The target is a DUF302 domain-containing protein from Gammaproteobacteria: MKRTKVNLSVTDSAESLTKSLQEKGFKLFCDIDHQANANGVDLEMPASRVLIFGNPVAGTKLMQVDIAMSLDLPLRIAIVDIDGETLIIHQTSEDYCRNYQVEHHPVLKKVEELFATLVSEI

The starting binder is a 122-residue nanobody: EVQLVESGGGLVQPGRSLTLSCAASGFKVSDNAMGWYRQAPGKQRELVAAILGEKIKYADSVKGRFTISRDNAKNSIYLQMNSLRPEDTALYYCALADFFWLTTKEEDYDYWGQGTQVTVSS

Predicted structure:
């Protein structure tokens, strides 16, 4: 996985990513607020959000490579607080190659390009 | 093999309309990011409009005047250009990126047509 430090809060980073995803033609399926969920049962944890996103074009192109990729779709990006710093966390092409029969497929480079672009736009 | 063939260019007076067409083969226009770019003499090529699925982006200079559309049955995209101005004079290119998100970066487009000339002059 890749971790990248950013200069916005978890909340502001998630809002920026949501805007970028929508502008790129993605649908946001879920915004999971793990800290809020923990607080709902009187447990404490640092800020942690997961955005789950996709579109029919992205999903189809990835599953055409290996249908087992359905386990890791739609795509996910995490925004977490670690010691007062906001980190963006996502899978790499090497992570997908380890788990699926997709080694060196060009579409995985495009997934890496997508994540790099999303992070750069925060 | 991928081919993009533009048509519909010509000489028109300011304030008039033109429709450009781009017929694609080798890729489906429904499944890929597509765009119109233009290059005026002595200038860099610039985005006019891009489309992926239902998501569309226009350059600010053409917003409200130009409309990109897609006909999946004819495997074609179109650019309806209304209220043409002399500054719209350019060679117009159709482009396709094998991407599953909407992109406006020229370097992301893998395939290009030869272009069709639009000249707006009295």
């Amino acid at each position: 996985m890749k971790r990248t430090k950013v200069n916005l809060s978890v909340t502001d980073s998630a809002e920026s990513l949501t805007k970028s995803l929508q502008e790129k033609g993605f649908k946001l399926f879920c915004d999971i607020d793990h800290q809020a969920n923990a607080n709902g049962v009187d447990l404490e944890m640092p800020a942690s959000r997961v955005l789950i996103f996709g579109n029919p074009v992205a999903g189809t192109k990835l599953m055409q490579v290996d249908i087992a990729m359905s386990l890791d779709l739609p795509l996910r990006i995490a925004i977490v607080d670690i010691d007062g710093e906001t980190l963006i966390i996502h899978q790499t092409s090497e992570d997908y190659c380890r788990n699926y029969q997709v080694e060196h497929h060009p579409v995985l480079k495009k997934v890496e390009e997508l994540f790099a672009t999303l992070v750069s736009e925060i | 093999e991928v081919q993009l063939v533009e048509s519909g260019g010509g000489l028109v007076q300011p304030g008039r309309s033109l429709t450009l067409s781009c017929a694609a083969s080798g890729f489906k226009v429904s499944d890929n990011a597509m765009g119109w770019y233009r290059q005026a003499p002595g200038k860099q090529r610039e985005l006019v409009a891009a489309i992926l699925g239902e998501k569309i982006k226009y350059a600010d200079s053409v917003k409200g005047r130009f409309t990109i559309s897609r006909d999946n049955a004819k495997n074609s995209i179109y650019l309806q250009m209304n209220s043409l101005r002399p500054e719209d004079t350019a060679l117009y290119y159709c482009a396709l990126a094998d991407f599953f998100w909407l992109t406006t970066k020229e370097e992301d487009y893998d395939y290009w047509g030869q272009g069709t000339q639009v000249t707006v002059s009295s």

The site combines helices and loops. Hydrophobic target residues, including F26, V57, A58, V107, V111 and L114, lie among the lysines K24, K61 and K110. The starting binder meets them mostly through CDR3, with further contacts from CDR1 and CDR2. Numbering is sequential along each chain and follows no antibody scheme. All structures and binding effects here come from computation rather than measurement.

In which direction do D98->Q and K105->Y together shift affinity for the target?

Prediction: Downward; affinity likely drops. In the starting CDR3, D98 forms a salt bridge with target K61, while K105 only grazes target T117. Losing the charge pair may matter, but the mutant cannot be placed reliably and the two effects cannot be separated. The start remains the running best.

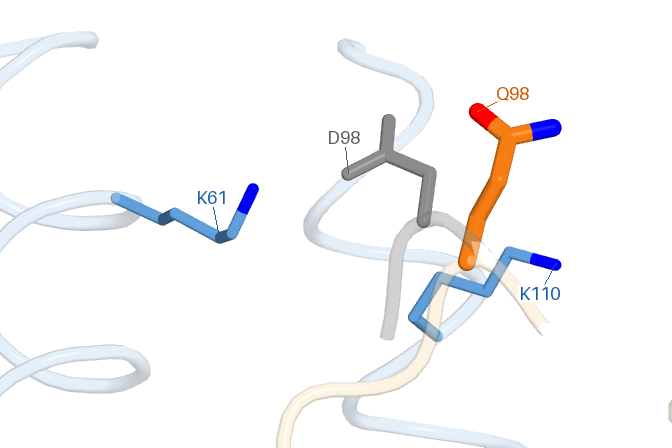
D98->Q beside target K61 and K110, with the old side chain gray, the new one orange and target residues blue. These views use one predicted model apiece and draw its polar contacts as dashes; a bond that most other predictions lack is treated as absent in the text.

Does L52->F weaken or strengthen the binder's association with the target?

Prediction: It strengthens it greatly. In CDR2, L52 rests against target V57. Phenylalanine keeps that contact and also reaches target N55, so its broad ring probably covers this patch more fully. This mutant becomes the running best.

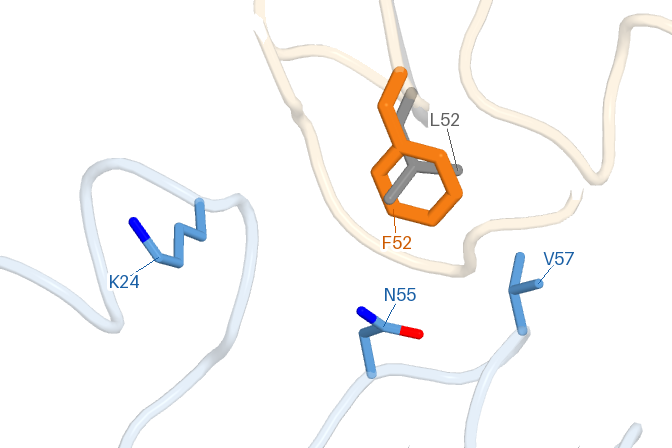
L52->F with target K24, N55 and V57.

If F52->S and K105->F went into the binder, would the complex be more or less stable?

Prediction: Much less stable, and neither edit is kept. No dependable bound arrangement emerges. A small, polar serine is unlikely to replace the ring's packing against target N55 and V57, though the phenylalanine introduced near target T117 may share the blame.

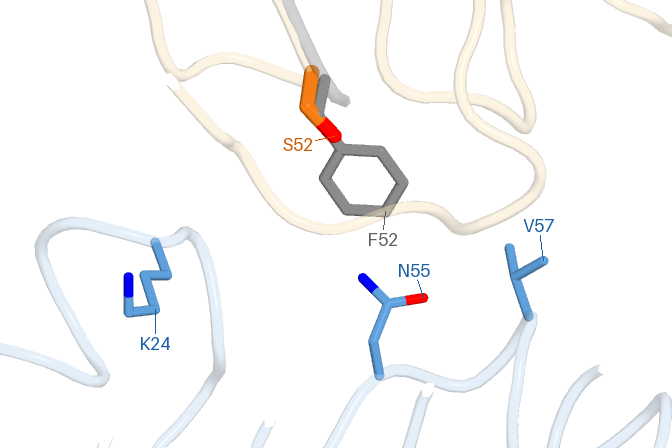
F52->S with target K24, N55 and V57.

Would F100->I be considered an affinity-maturing edit?

Prediction: No, it erodes affinity. F100 in CDR3 nestles among target F26, V57, A58, K61, V107, K110 and V111, and its backbone hydrogen-bonds to target N55. Isoleucine keeps that bond but packs only against A58, K61 and K110, apparently too small for the space. Elsewhere, binder D98 gains a backbone hydrogen bond to target K110, and binder D110 loses its salt bridge to that lysine. F100 stays.

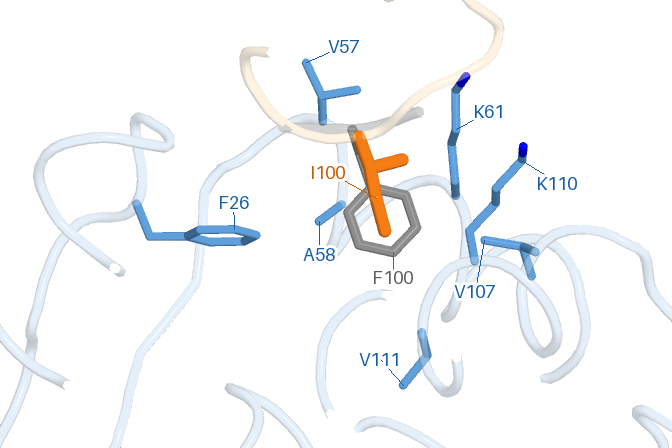
F100->I among target F26, V57, A58, K61, V107, K110 and V111.

True or false: the mutant with W101->R and L102->P binds less tightly than the running best.

Prediction: True, far less tightly. In CDR3, W101 lies against target K24, F26, K110 and L114, while L102 packs against target K24 and shares a backbone hydrogen bond with it. Arginine brings positive charge toward lysines, and proline has no amide hydrogen to donate. Either could hurt, but the mutant has no trustworthy pose to inspect. Both edits are dropped.

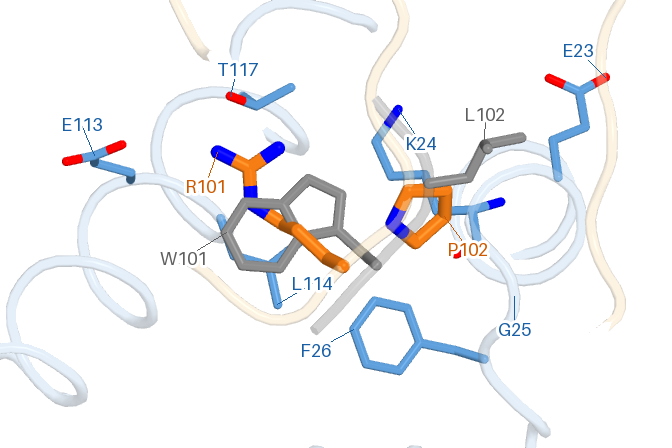
W101->R and L102->P laid onto the earlier design's pose, with target E23, K24, G25, F26, E113, L114 and T117.

Is D98->F favourable or unfavourable for binding?

Prediction: Strongly unfavourable. The salt bridge to target K61 gives way to a glancing contact with target K110, and binder D31 loses its backbone hydrogen bond to K61. The ring seems to cost polar interactions while offering little packing in return, so D98 is retained.

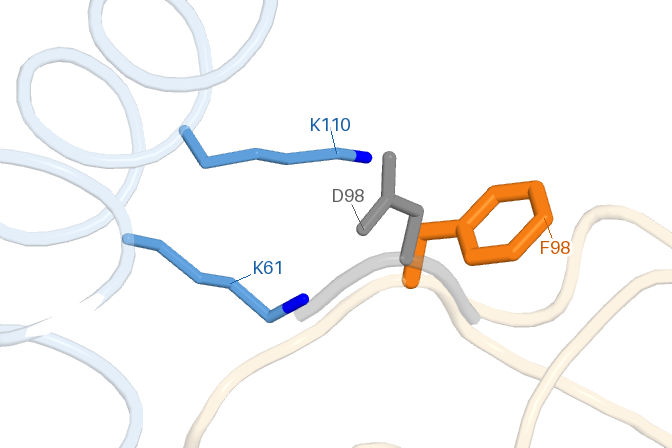
D98->F with target K61 and K110.

In which direction does L102->W shift affinity?

Prediction: Downward; affinity likely drops sharply. Leucine meets target K24 through both packing and a backbone bond, whereas the mutant finds no convincing placement. The bulky indole may prevent the two backbones from approaching closely. The running best is unchanged.

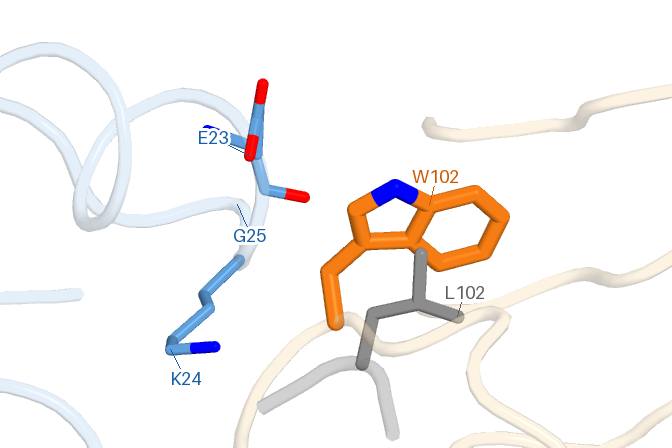
L102->W with target E23, K24 and G25.

Does K105->S weaken or strengthen the association?

Prediction: It does neither. Binder K105 only brushes target T117, and serine makes no lasting contact, which suggests that this side chain contributes little in this design. The edit is not carried forward.

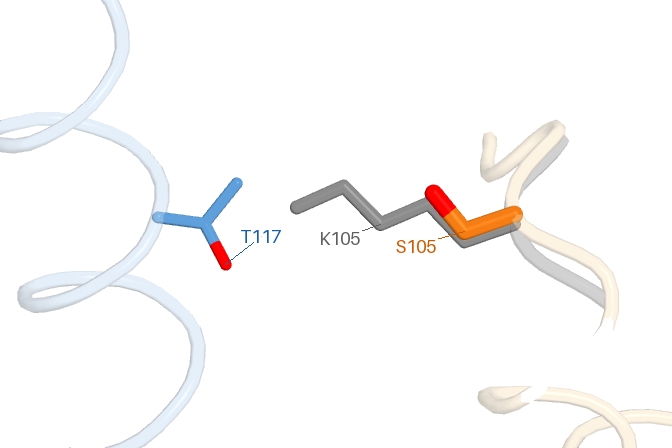
K105->S with target T117.

If S30->M and D31->E went into the binder, would the complex be more or less stable?

Prediction: More stable. In CDR1, position 30 skims target V57 before and after. Position 31 trades a backbone hydrogen bond to target K61 for a salt bridge, plausibly through glutamate's longer reach. Meanwhile, binder D98 and D110 lose their salt bridges to target K61 and K110 respectively, so the contacts do not fully explain the gain. Neither edit can be credited alone, and both join the running best.

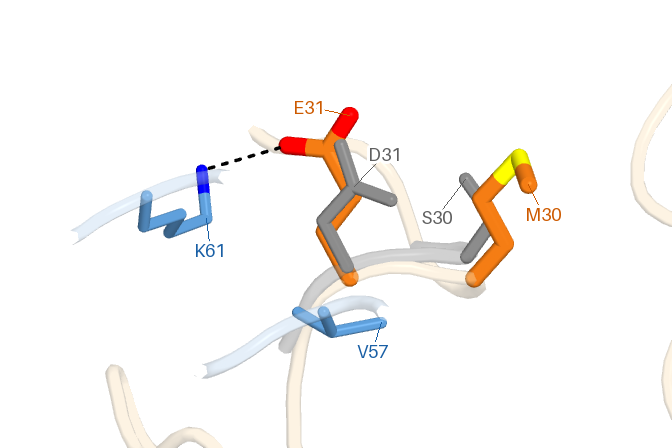
S30->M and D31->E with target V57 and K61.

Would D98->L with W101->M count as affinity maturation?

Prediction: No, the pair erodes affinity severely and is discarded. D98 by now only grazes target K110, while W101 still covers target K24, F26, K110 and L114. Flexible methionine may be a poor substitute for that flat ring, but the mutant's pose is uncertain, and the earlier mutants replacing D98 also lose ground.

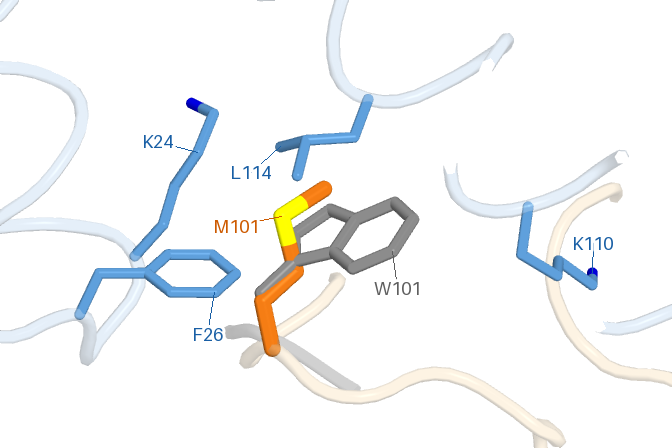
W101->M with target K24, F26, K110 and L114.

True or false: the mutant with F100->W and W101->V binds less tightly than the running best.

Prediction: True, by a wide margin. The edits enlarge the ring facing target A58 and V107 and shrink its neighbour on target F26 and L114. Crowding at one position and a gap at the other are both plausible, though no reliable structure shows either. Both original aromatics stay.

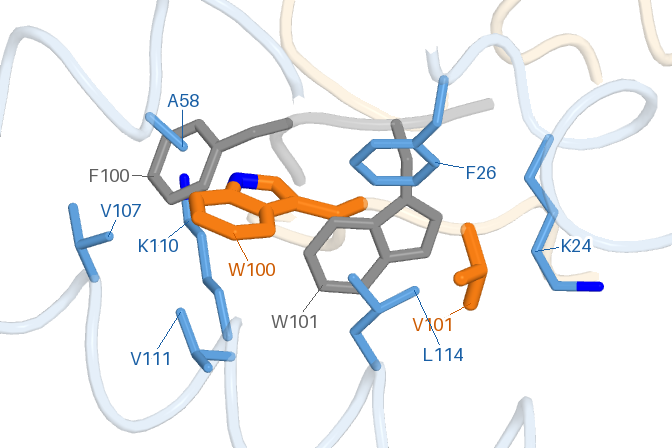
F100->W and W101->V with target K24, F26, A58, V107, K110, V111 and L114.

Is L102->P alone favourable or unfavourable for binding?

Prediction: Highly unfavourable, even with W101 intact. The mutant has no well-defined bound position. Proline constrains the loop and removes a backbone donor, which probably disrupts the pairing with target K24. Like the tryptophan result, this suggests that the position needs a close backbone fit. L102 remains.

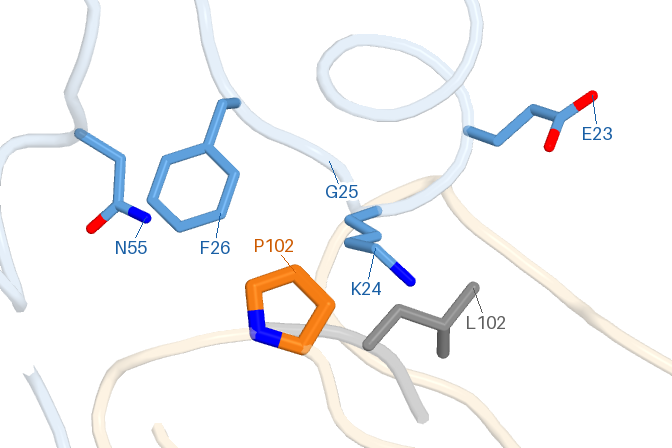
L102->P with target E23, K24, G25, F26 and N55.

In which direction do G53->L and F99->L together shift affinity?

Prediction: Upward; affinity likely rises. G53 in CDR2 has no persistent contact, whereas leucine lies against target N55, P56 and V57. In CDR3, position 99 loosens its contact with target K110 and E113, while binder F100 gains packing on target V111 and binder W101 on target E113. The benefit could come from the added CDR2 surface, better seating of the aromatics, or both. The two edits enter the running best.

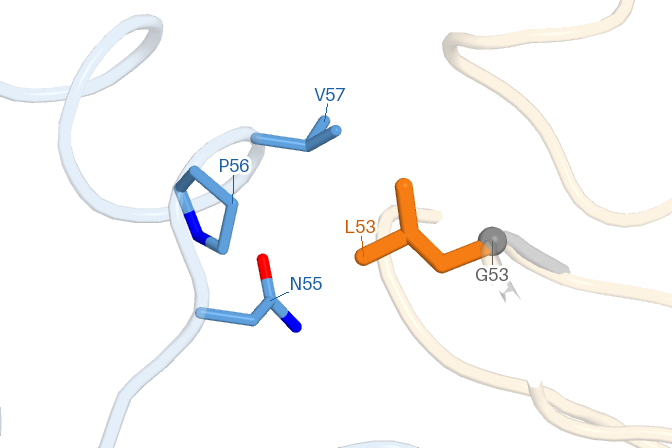
G53->L with target N55, P56 and V57.

Do L53->I and F100->Y weaken or strengthen the association?

Prediction: They do neither. Isoleucine keeps target P56 and V57 but loses N55. Tyrosine keeps the backbone bond to target N55 and much of the packing, but loses target F26, V107 and V111. These losses do not account for the level outcome, although similar side-chain sizes may be enough to preserve the fit. The running best stands.

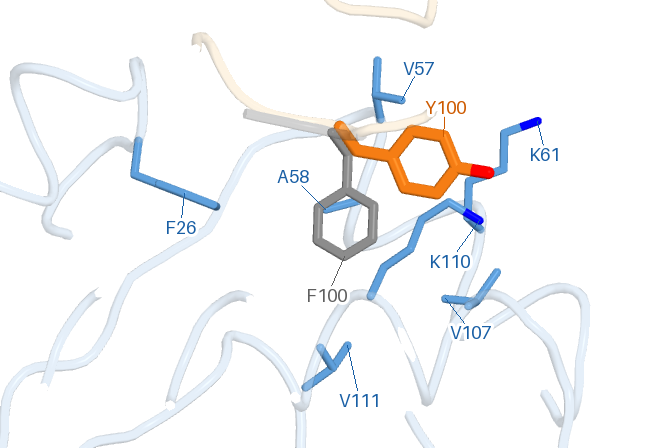
F100->Y among target F26, V57, A58, K61, V107, K110 and V111.

If F52->L and F100->G went into the binder, would the complex be more or less stable?

Prediction: Far less stable. Leucine only skims target K24 and N55, and glycine keeps the backbone bond to N55 but none of the ring's packing. Binder W101 picks up target A58 and V111 while leaving E113, and binder N32 gains a hydrogen bond to target K61. These adjustments apparently cannot replace two rings, and the mutant is set aside.

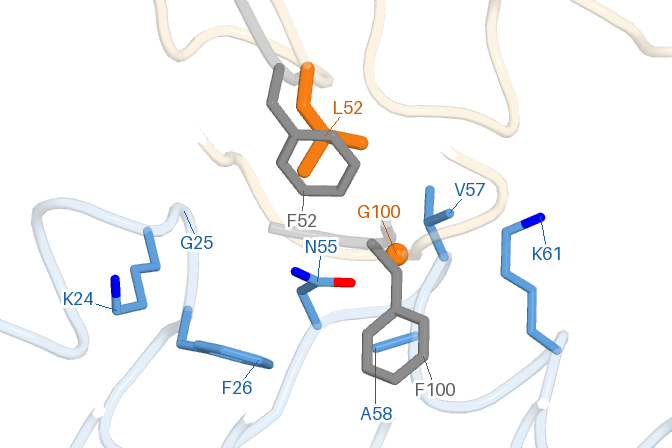
F52->L and F100->G with target K24, G25, F26, N55, V57, A58 and K61.

Would M30->V with E31->Q be considered affinity-maturing?

Prediction: No, affinity stays about flat. Before and after, position 30 lightly touches target V57, and position 31 lightly touches target V57 and K61. E31 no longer forms its salt bridge in the running best, which may explain why its charge is dispensable. Neither edit is adopted.

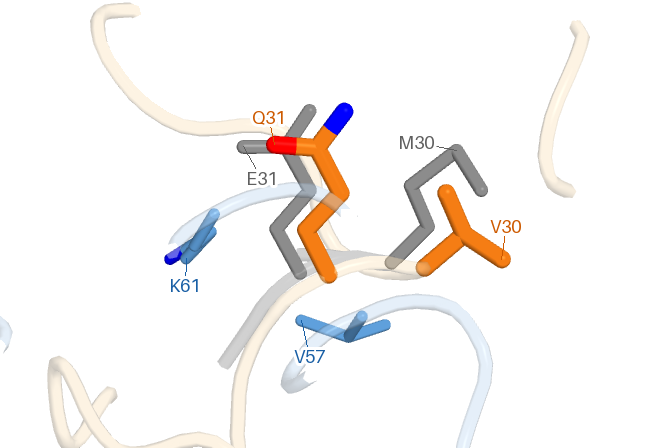
M30->V and E31->Q with target V57 and K61.

The best design overall carries S30->M, D31->E, L52->F, G53->L and F99->L. It is predicted to bind far better than the start, with moderate confidence in the modelled interface.

Its sequence is: EVQLVESGGGLVQPGRSLTLSCAASGFKVMENAMGWYRQAPGKQRELVAAIFLEKIKYADSVKGRFTISRDNAKNSIYLQMNSLRPEDTALYYCALADLFWLTTKEEDYDYWGQGTQVTVSS

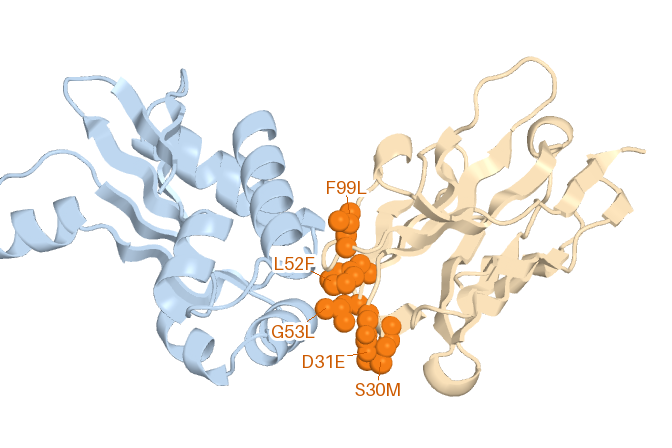
The final complex, with the target pale blue, the binder pale orange and side chains that differ from the start as orange spheres.

What does this target want from a binder?

The predictions favour a hydrophobic CDR3 core. Binder position 100 suits a phenylalanine-sized ring against the patch around target A58 and V111, with tyrosine tolerated alongside L53->I. W101 spans target F26, L114 and the nearby lysines, though it is only ever replaced together with another residue. L102 pairs its backbone with target K24. In CDR2, the favoured arrangement is an aromatic ring at 52, the one gain traced to a single edit, and a branched hydrophobic residue at 53, together covering target N55 to V57.

Around this core, the predictions favour keeping binder D98, which ends with a backbone hydrogen bond to target K110. Binder K55 rests on target E23 and G25 but is untested. Binder positions 30, 31 and 105 look more permissive, although K105 forms a salt bridge with target E121 in the final model. The changes to avoid are smaller, non-aromatic residues at 52, 100 or 101, proline or tryptophan at 102, and hydrophobic replacements at 98.